# Fitting a Small Protein to a Basic, Greasy Groove

The target is a GntR family transcriptional regulator from Burkholderiales, or possibly one domain of it. GntR proteins are bacterial regulators that typically join a DNA-binding domain to one that senses small molecules. The site poses a mixed chemical problem: arginines and a lysine lie close to greasy side chains, and a strand offers its backbone for pairing. A binder must answer the charge without leaving the greasy surface poorly covered.

Every structure and binding effect described here was computed; none was measured in a laboratory.

Target sequence: MPTDLSGLLLAAEGATIELLKTEKGVMPANILHTSGKLAPSYQHWRRRHSREGHPYYLGDAYIDERLSRRIPKSAFKQYTTMRILRDMPDLKLQEIHQTITIGTADVELSRMLEIPLNAPVAHAYRTATDADGTIVFVGNGVYRGDVVRLDIKVAL

Starting design, an 87-residue minibinder: MTDKEYMEMELRNVEKKIRALVKKLGRRLKKALRDGKLNEKKLQQILGDWAAGVISAVNMHEDIGADVSLDIDKDMNIKPKINVHQL

Predicted structure:
């Protein structure tokens, strides 16, 4: 049940995280960054982030299953992956490695992000390692291409 | 800490990173100008490196976007306008 009006106001502001799929006991398919050792297994979450009904991000997160057991499923409908990991007690992250690649929307991305076919997107590939060198997180995210705008004027 | 306070902290942290990148950009441009090495190719390289850094800093966060405008004069002084926001 709603506990106050501020909760209703947050829902009315239209920010949502949809949990599309989750699967236990898996391994990430393509590990771009090889620094660190794999965990024995991962749990996968696929999520879509929207604001006022407009998708801007589609992500696949793989979290070391020994950690993901401690995460309530409701957290994946409320919080970003990085916030979930930061808030985990006793988790000390040693390194985060990110690769950004600019691409274009294929049919699936065009449908999921509600953008034209071939519209620009940013692919973000992330890994995070813990203090023991274990890869505890692998993330594959796709951003709508307009989430960063740069406008530069140079006098010569 | 409330969800709102957490987001405000994240936005401030990203803005701080972008401002640091702008200062680094300014130092690189002024050095290239002083050394007489600032041509179109060098300018594109320096601006490109800066832009990649900004995109990486913003896209570290699933729910943050940014609008950044730079006005760079002939002496390579930079006047930035930075808007970091929740998506």
């Amino acid at each position: 049940m709603p506990t106050d009006l501020s909760g209703l106001l947050l829902a009315a502001e239209g920010a949502t995280i949809e949990l599309l799929k989750t699967e236990k006991g898996v391994m990430p398919a393509n590990i771009l960054h090889t620094s660190g050792k794999l965990a024995p297994s991962y749990q996968h979450w696929r999520r879509r982030h929207s604001r006022e009904g407009h998708p801007y991000y589609l992500g696949d997160a793989y979290i070391d299953e020994r950690l993901s057991r401690r995460i309530p499923k409701s957290a994946f409908k409320q919080y970003t992956t990085m916030r979930i990991l930061r808030d985990m007690p006793d988790l000390k992250l040693q390194e985060i490695h990110q690769t950004i690649t600019i691409g274009t929307a294929d049919v699936e991305l065009s449908r999921m992000l509600e953008i034209p076919l071939n519209a620009p997107v940013a692919h973000a590939y992330r890994t995070a390692t813990d203090a023991d060198g274990t890869i505890v997180f692998v993330g594959n995210g796709v951003y709508r291409g307009d989430v960063v705008r740069l406008d530069i004027k140079v006098a010569l | 800490m409330t969800d709102k306070e957490y987001m405000e902290m994240e936005l401030r942290n990203v803005e701080k990173k972008i401002r640091a990148l702008v200062k680094k950009l300014g130092r690189r441009l002024k050095k290239a100008l002083r050394d007489g090495k600032l041509n179109e190719k060098k300018l594109q390289q320096i601006l490109g490196d800066w832009a990649a850094g900004v995109i990486s800093a913003v896209n570290m966060h699933e729910d943050i976007g940014a609008d950044v405008s730079l006005d760079i004069d002939k002496d390579m002084n930079i006047k930035p306008k930075i808007n970091v926001h929740q998506l």

The binder's first helix lay near the target's R83 and R86. Its second helix crossed the target's strands, an acidic loop followed, and its first strand paired with target residues 147 to 155. Each design below altered the current lead, which at first was the starting design.

## The acidic loop and the second helix

The first design combined E to D at position 62 with L to Q at position 70. In the loop, E62 formed a salt bridge with the target's R47, hydrogen-bonded to T81 and packed against H49, Y57, T80 and T81. On the first strand, L70 packed on I152 and paired through its backbone with D151 and K153. The pair was predicted to diminish binding, so the lead stayed unchanged. D62 lost R47 and T81, turning instead to R126 and Y143, while Q70 kept its backbone pairing but lost I152. The shorter acid may have reached its old partners less well, though the two effects cannot be separated.

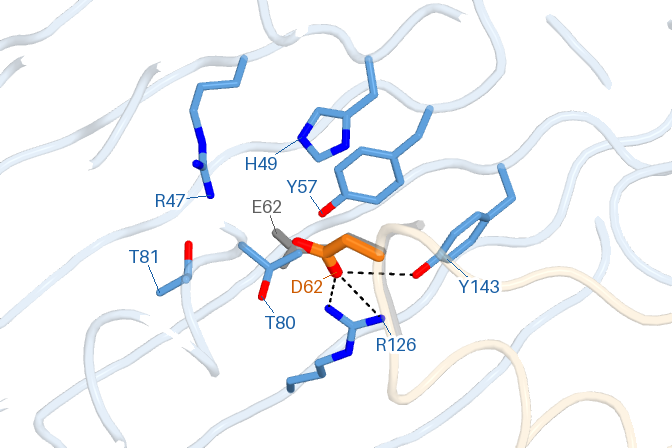
E to D at position 62, shown with the target's R47, H49, Y57, T80, T81, R126 and Y143; old side chain gray, new one orange, target residues blue. The close-ups each come from a single predicted structure, whose polar contacts are dashed; some don't hold up in repeat predictions, and the text doesn't count them.

The next design joined I to W at position 55, on the second helix, with M to L at position 76, on the second strand. I55 had only light contact with the target's I100 and V148, and M76 only light contact with V154 and A155. Together the substitutions were predicted to boost binding, and both were carried into the new lead. W55 now packed on A122, G145, V147 and V148, whereas L76 had no lasting contact. The broad, greasy tryptophan probably covered more of this surface.

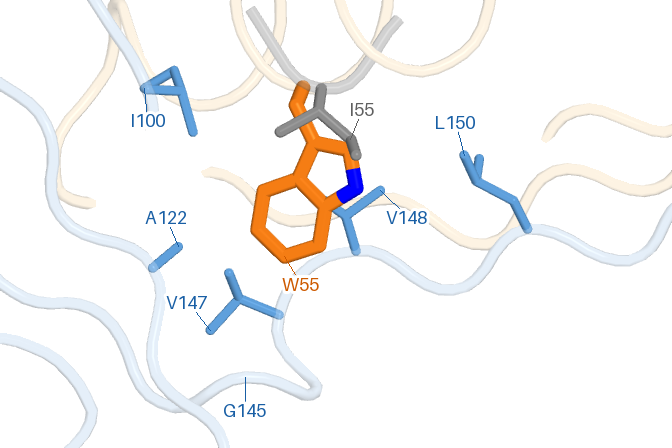
I to W at position 55, beside the target's I100, A122, G145, V147, V148 and L150.

## The paired strand and the chain's end

I72 sat on the binder's first strand, paired through its backbone with the target's K153 and A155, its side chain against V154. I to D at position 72 was predicted to be strongly deleterious, and the lead was kept. The model gave no reliable placement for this variant, so its new contacts are unknown. An inference from charge is that aspartate was a poor replacement for a greasy side chain beside valine.

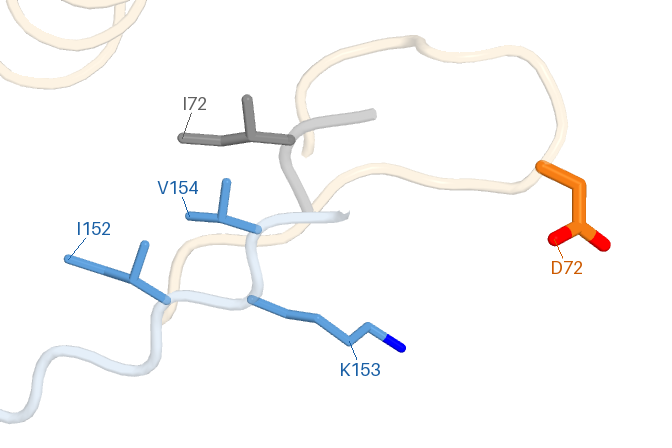
I to D at position 72, laid onto the earlier design's pose, with the target's I152, K153 and V154.

Another design paired E to A at position 5 with L to E at position 87. E5, on the first helix, had no lasting target contact. L87, the binder's last residue, packed on the target's Y56 and V147, and its backbone hydrogen-bonded to R51. Binding was predicted to fall sharply, and neither substitution was kept. E87 still packed on Y56 but lost V147 and R51, while E62 gained a hydrogen bond to Y57. A charged side chain likely suited the greasy valine poorly, although the change at position 5 was not tested alone.

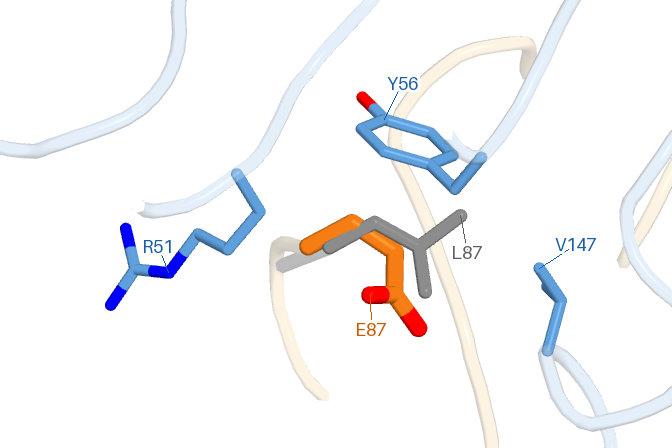
L to E at position 87, near the target's R51, Y56 and V147.

## The middle of the second helix and the strands beside it

N59 packed on the target's I100 and Y143, and its backbone hydrogen-bonded to R126 and Y143. N to L at position 59 was predicted to be beneficial and entered the lead. L59 kept the same listed partners, so the contacts alone do not explain the gain. Leucine's greasier side chain may simply have suited I100 better than a polar amide.

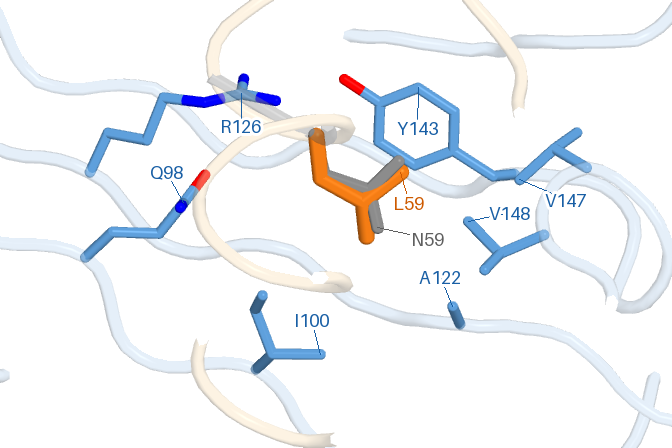
N to L at position 59, with the target's Q98, I100, A122, R126, Y143, V147 and V148.

On the first strand, D71 formed a salt bridge with the target's K153. D to E at position 71 was predicted to be neutral, and the lead did not change. Although the charge was the same, E71 made only slight contact with K153. The salt bridge may therefore have contributed little.

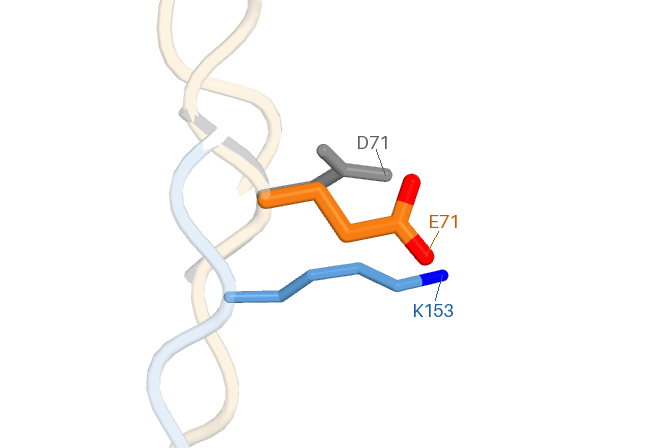
D to E at position 71, facing the target's K153.

M to L at position 76 had entered the lead alongside tryptophan; the reverse substitution, L to M, was now tried by itself. L76 had no lasting target contact. The predicted effect was negligible, and leucine stayed. M76 regained light contact with the target's V154 and A155, which suggests that this edge of the interface mattered little.

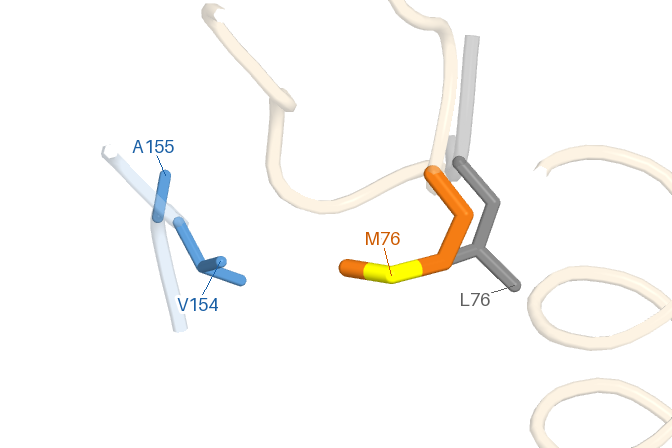
L to M at position 76, near the target's V154 and A155.

Position 59 was then changed from L to K. L59 packed on the target's I100 and Y143 and made backbone hydrogen bonds to R126 and Y143. The substitution was predicted to diminish binding severely, so leucine remained. K59 still packed on I100 and Y143, and added V147, but its backbone bond to Y143 was gone. Nearby, E62 lost its salt bridge with R47 and its hydrogen bonds to Y57 and the backbone of T81. A positive charge among greasy residues and close to R126 was probably unwelcome.

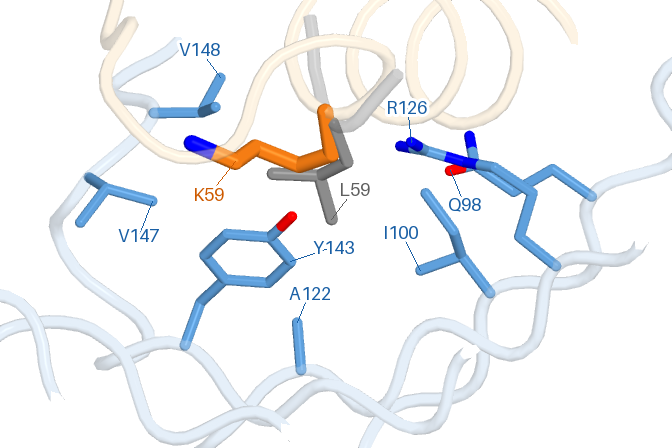
L to K at position 59, with the target's Q98, I100, A122, R126, Y143, V147 and V148.

## The strand's core and the loop

V68 lay on the first strand, packed on the target's L150 and paired through its backbone with R149 and D151. V to K at position 68 was predicted to be strongly deleterious and was not kept. No dependable pose emerged, so the loss cannot be traced to particular contacts. Lysine's charge was likely a poor match for L150.

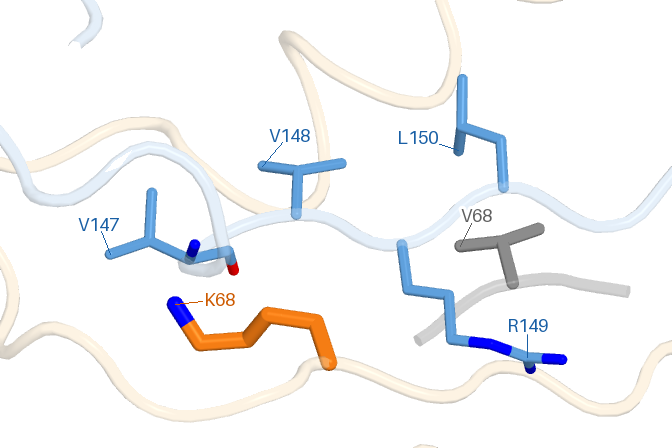
V to K at position 68, laid onto the earlier design's pose, with the target's V147, V148, R149 and L150.

The following design joined L to V at position 59 with D to S at position 63. L59 had the contacts already described, and D63, in the loop, packed on the target's T80. The combination was predicted to diminish binding, leaving the lead as it was. V59 kept all of leucine's listed partners, while S63 made only light contact with Y56 and T80. E62 gained a salt bridge with R126 but lost H49 and its hydrogen bond to Y57. Valine's smaller size may have filled the site less well, but the loss of D63's charge could equally be responsible.

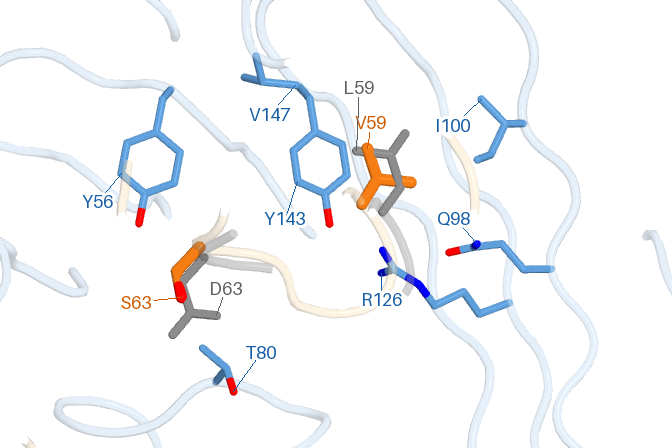
L to V at position 59 and D to S at position 63, with the target's Y56, T80, Q98, I100, R126, Y143 and V147.

Next came E to N at position 62 with D to H at position 71. E62 held its salt bridge with the target's R47, its hydrogen bonds to Y57 and T81, and its packing on H49, Y57, T80 and T81. D71 held K153. This pair was predicted to be deleterious, and the lead was retained. N62 kept H49, Y57 and T80 and hydrogen-bonded to Y143, but lost R47 and T81; H71 packed on K153. Asparagine has no charge to offer R47, a plausible cause, though histidine's share is unknown.

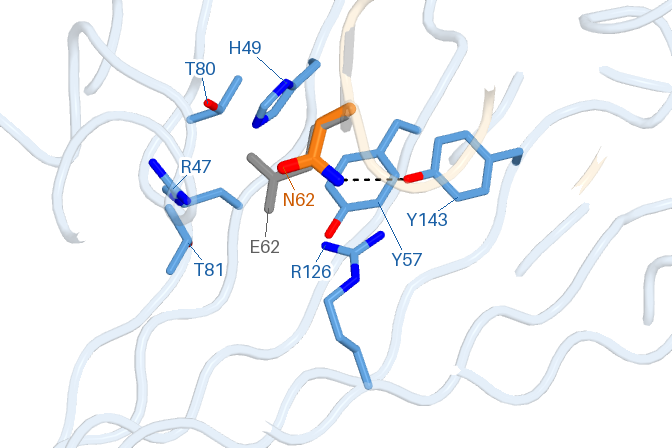
E to N at position 62, with the target's R47, H49, Y57, T80, T81, R126 and Y143.

## The helices and the chain's end

M to Y at position 60 was tried together with L to K at position 87. M60, on the second helix, packed on the target's I96 and Q98; L87 packed on Y56 and V147. Predicted binding dropped sharply, and both original residues stayed. With no trustworthy pose, blame cannot be divided. Lysine, like glutamate earlier, put a charge where leucine had met greasy surface, while tyrosine's bulk may also have been hard to fit.

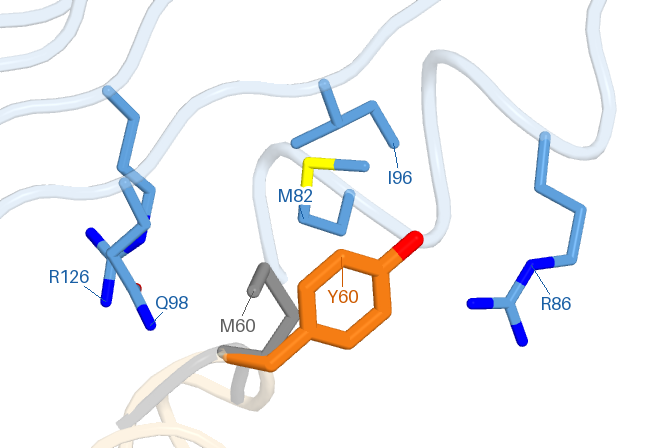
M to Y at position 60, near the target's M82, R86, I96, Q98 and R126.

A further design combined Q to G at position 44 with W to L at position 55, both on the second helix. Q44 had no lasting target contact, while W55 packed on A122, V147 and V148. The computed effect was neutral, and the lead kept its glutamine and tryptophan. L55 packed on I100 and V148 instead, while L47 and L70 lost their packing on I152. Leucine, also greasy, may have been an adequate substitute here, unless the glycine masked a difference.

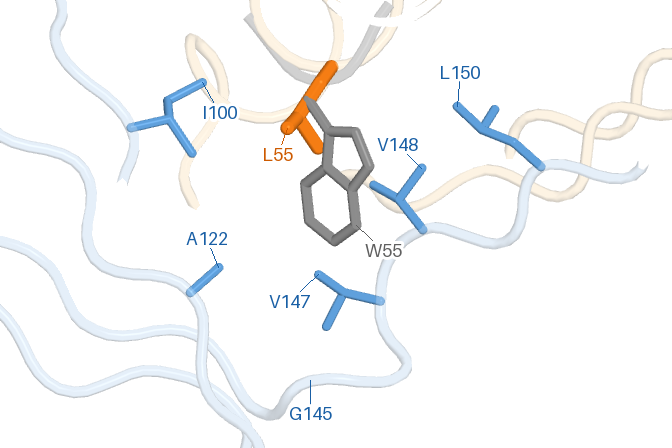
W to L at position 55, with the target's I100, A122, G145, V147, V148 and L150.

On the first helix, Y to R at position 6 accompanied V to I at position 14. Y6 packed on the target's R83 and hydrogen-bonded to R86; V14 had no lasting contact. The design was predicted to diminish binding and was set aside. R6 formed a salt bridge with the target's D87 but also sat close to R83. Repulsion between like charges may have outweighed that new bond, though V14's replacement was not isolated.

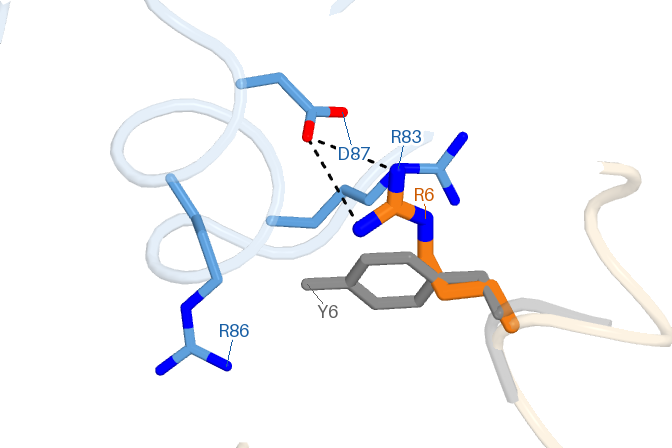
Y to R at position 6, with the target's R83, R86 and D87.

The next design paired N to E at position 13, on the first helix, with S to N at position 56, on the second. N13 had no lasting contact, while S56 hydrogen-bonded to the target's Q98 through both backbone and side chain. Together they were predicted to be beneficial, and both were carried forward. E13 formed a salt bridge with R86, taking over from E10, which lost its own. N56 kept the bonds to Q98, Y6 packed on R86 again, and D63 gained hydrogen bonds to H49 and Y56. Another acid near the arginines probably helped, but asparagine's contribution remains unresolved.

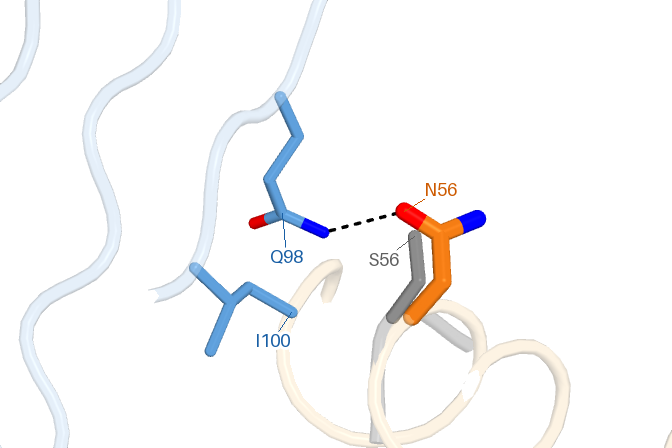
S to N at position 56, beside the target's Q98 and I100.

That design was the overall best, with W55, L76, L59, E13 and N56 in place of the starting residues. Its binding was predicted to be far stronger than the starting design's.

Final design: MTDKEYMEMELREVEKKIRALVKKLGRRLKKALRDGKLNEKKLQQILGDWAAGVWNAVLMHEDIGADVSLDIDKDLNIKPKINVHQL

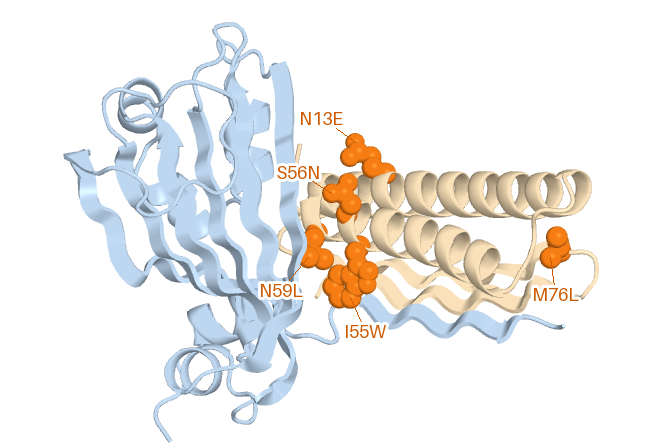
The whole final complex, target pale blue and binder pale orange, with the side chains that differ from the start as orange spheres.

## What this target wants from a binder

The predictions favor a greasy core framed by acids. On the binder's first strand, positions 68 and 72 call for greasy side chains against the target's L150 and V154, with the backbone paired alongside; a charge at either was predicted to be very costly. Position 59 favors leucine over asparagine and especially lysine, while valine's case is clouded by its partner substitution. Position 55 suits a large greasy residue, with tryptophan and leucine computed as similar. At position 87, leucine is the safer choice, since both designs with a charge there fared badly, each alongside another change. Methionine at position 60 is likewise the cautious choice.

Around that core, the target's arginines favor negative charge. Glutamate at position 62 reaches R47 and T81, and neither design that replaced it held up, though each carried a second substitution. Glutamate at position 13 can meet R86, and tyrosine at position 6 appears preferable to another arginine beside R83. Position 71 tolerates either acid, and position 76 accepts leucine or methionine. Above all, the predictions advise against placing charge in the greasy core or adding positive charge beside the target's arginines.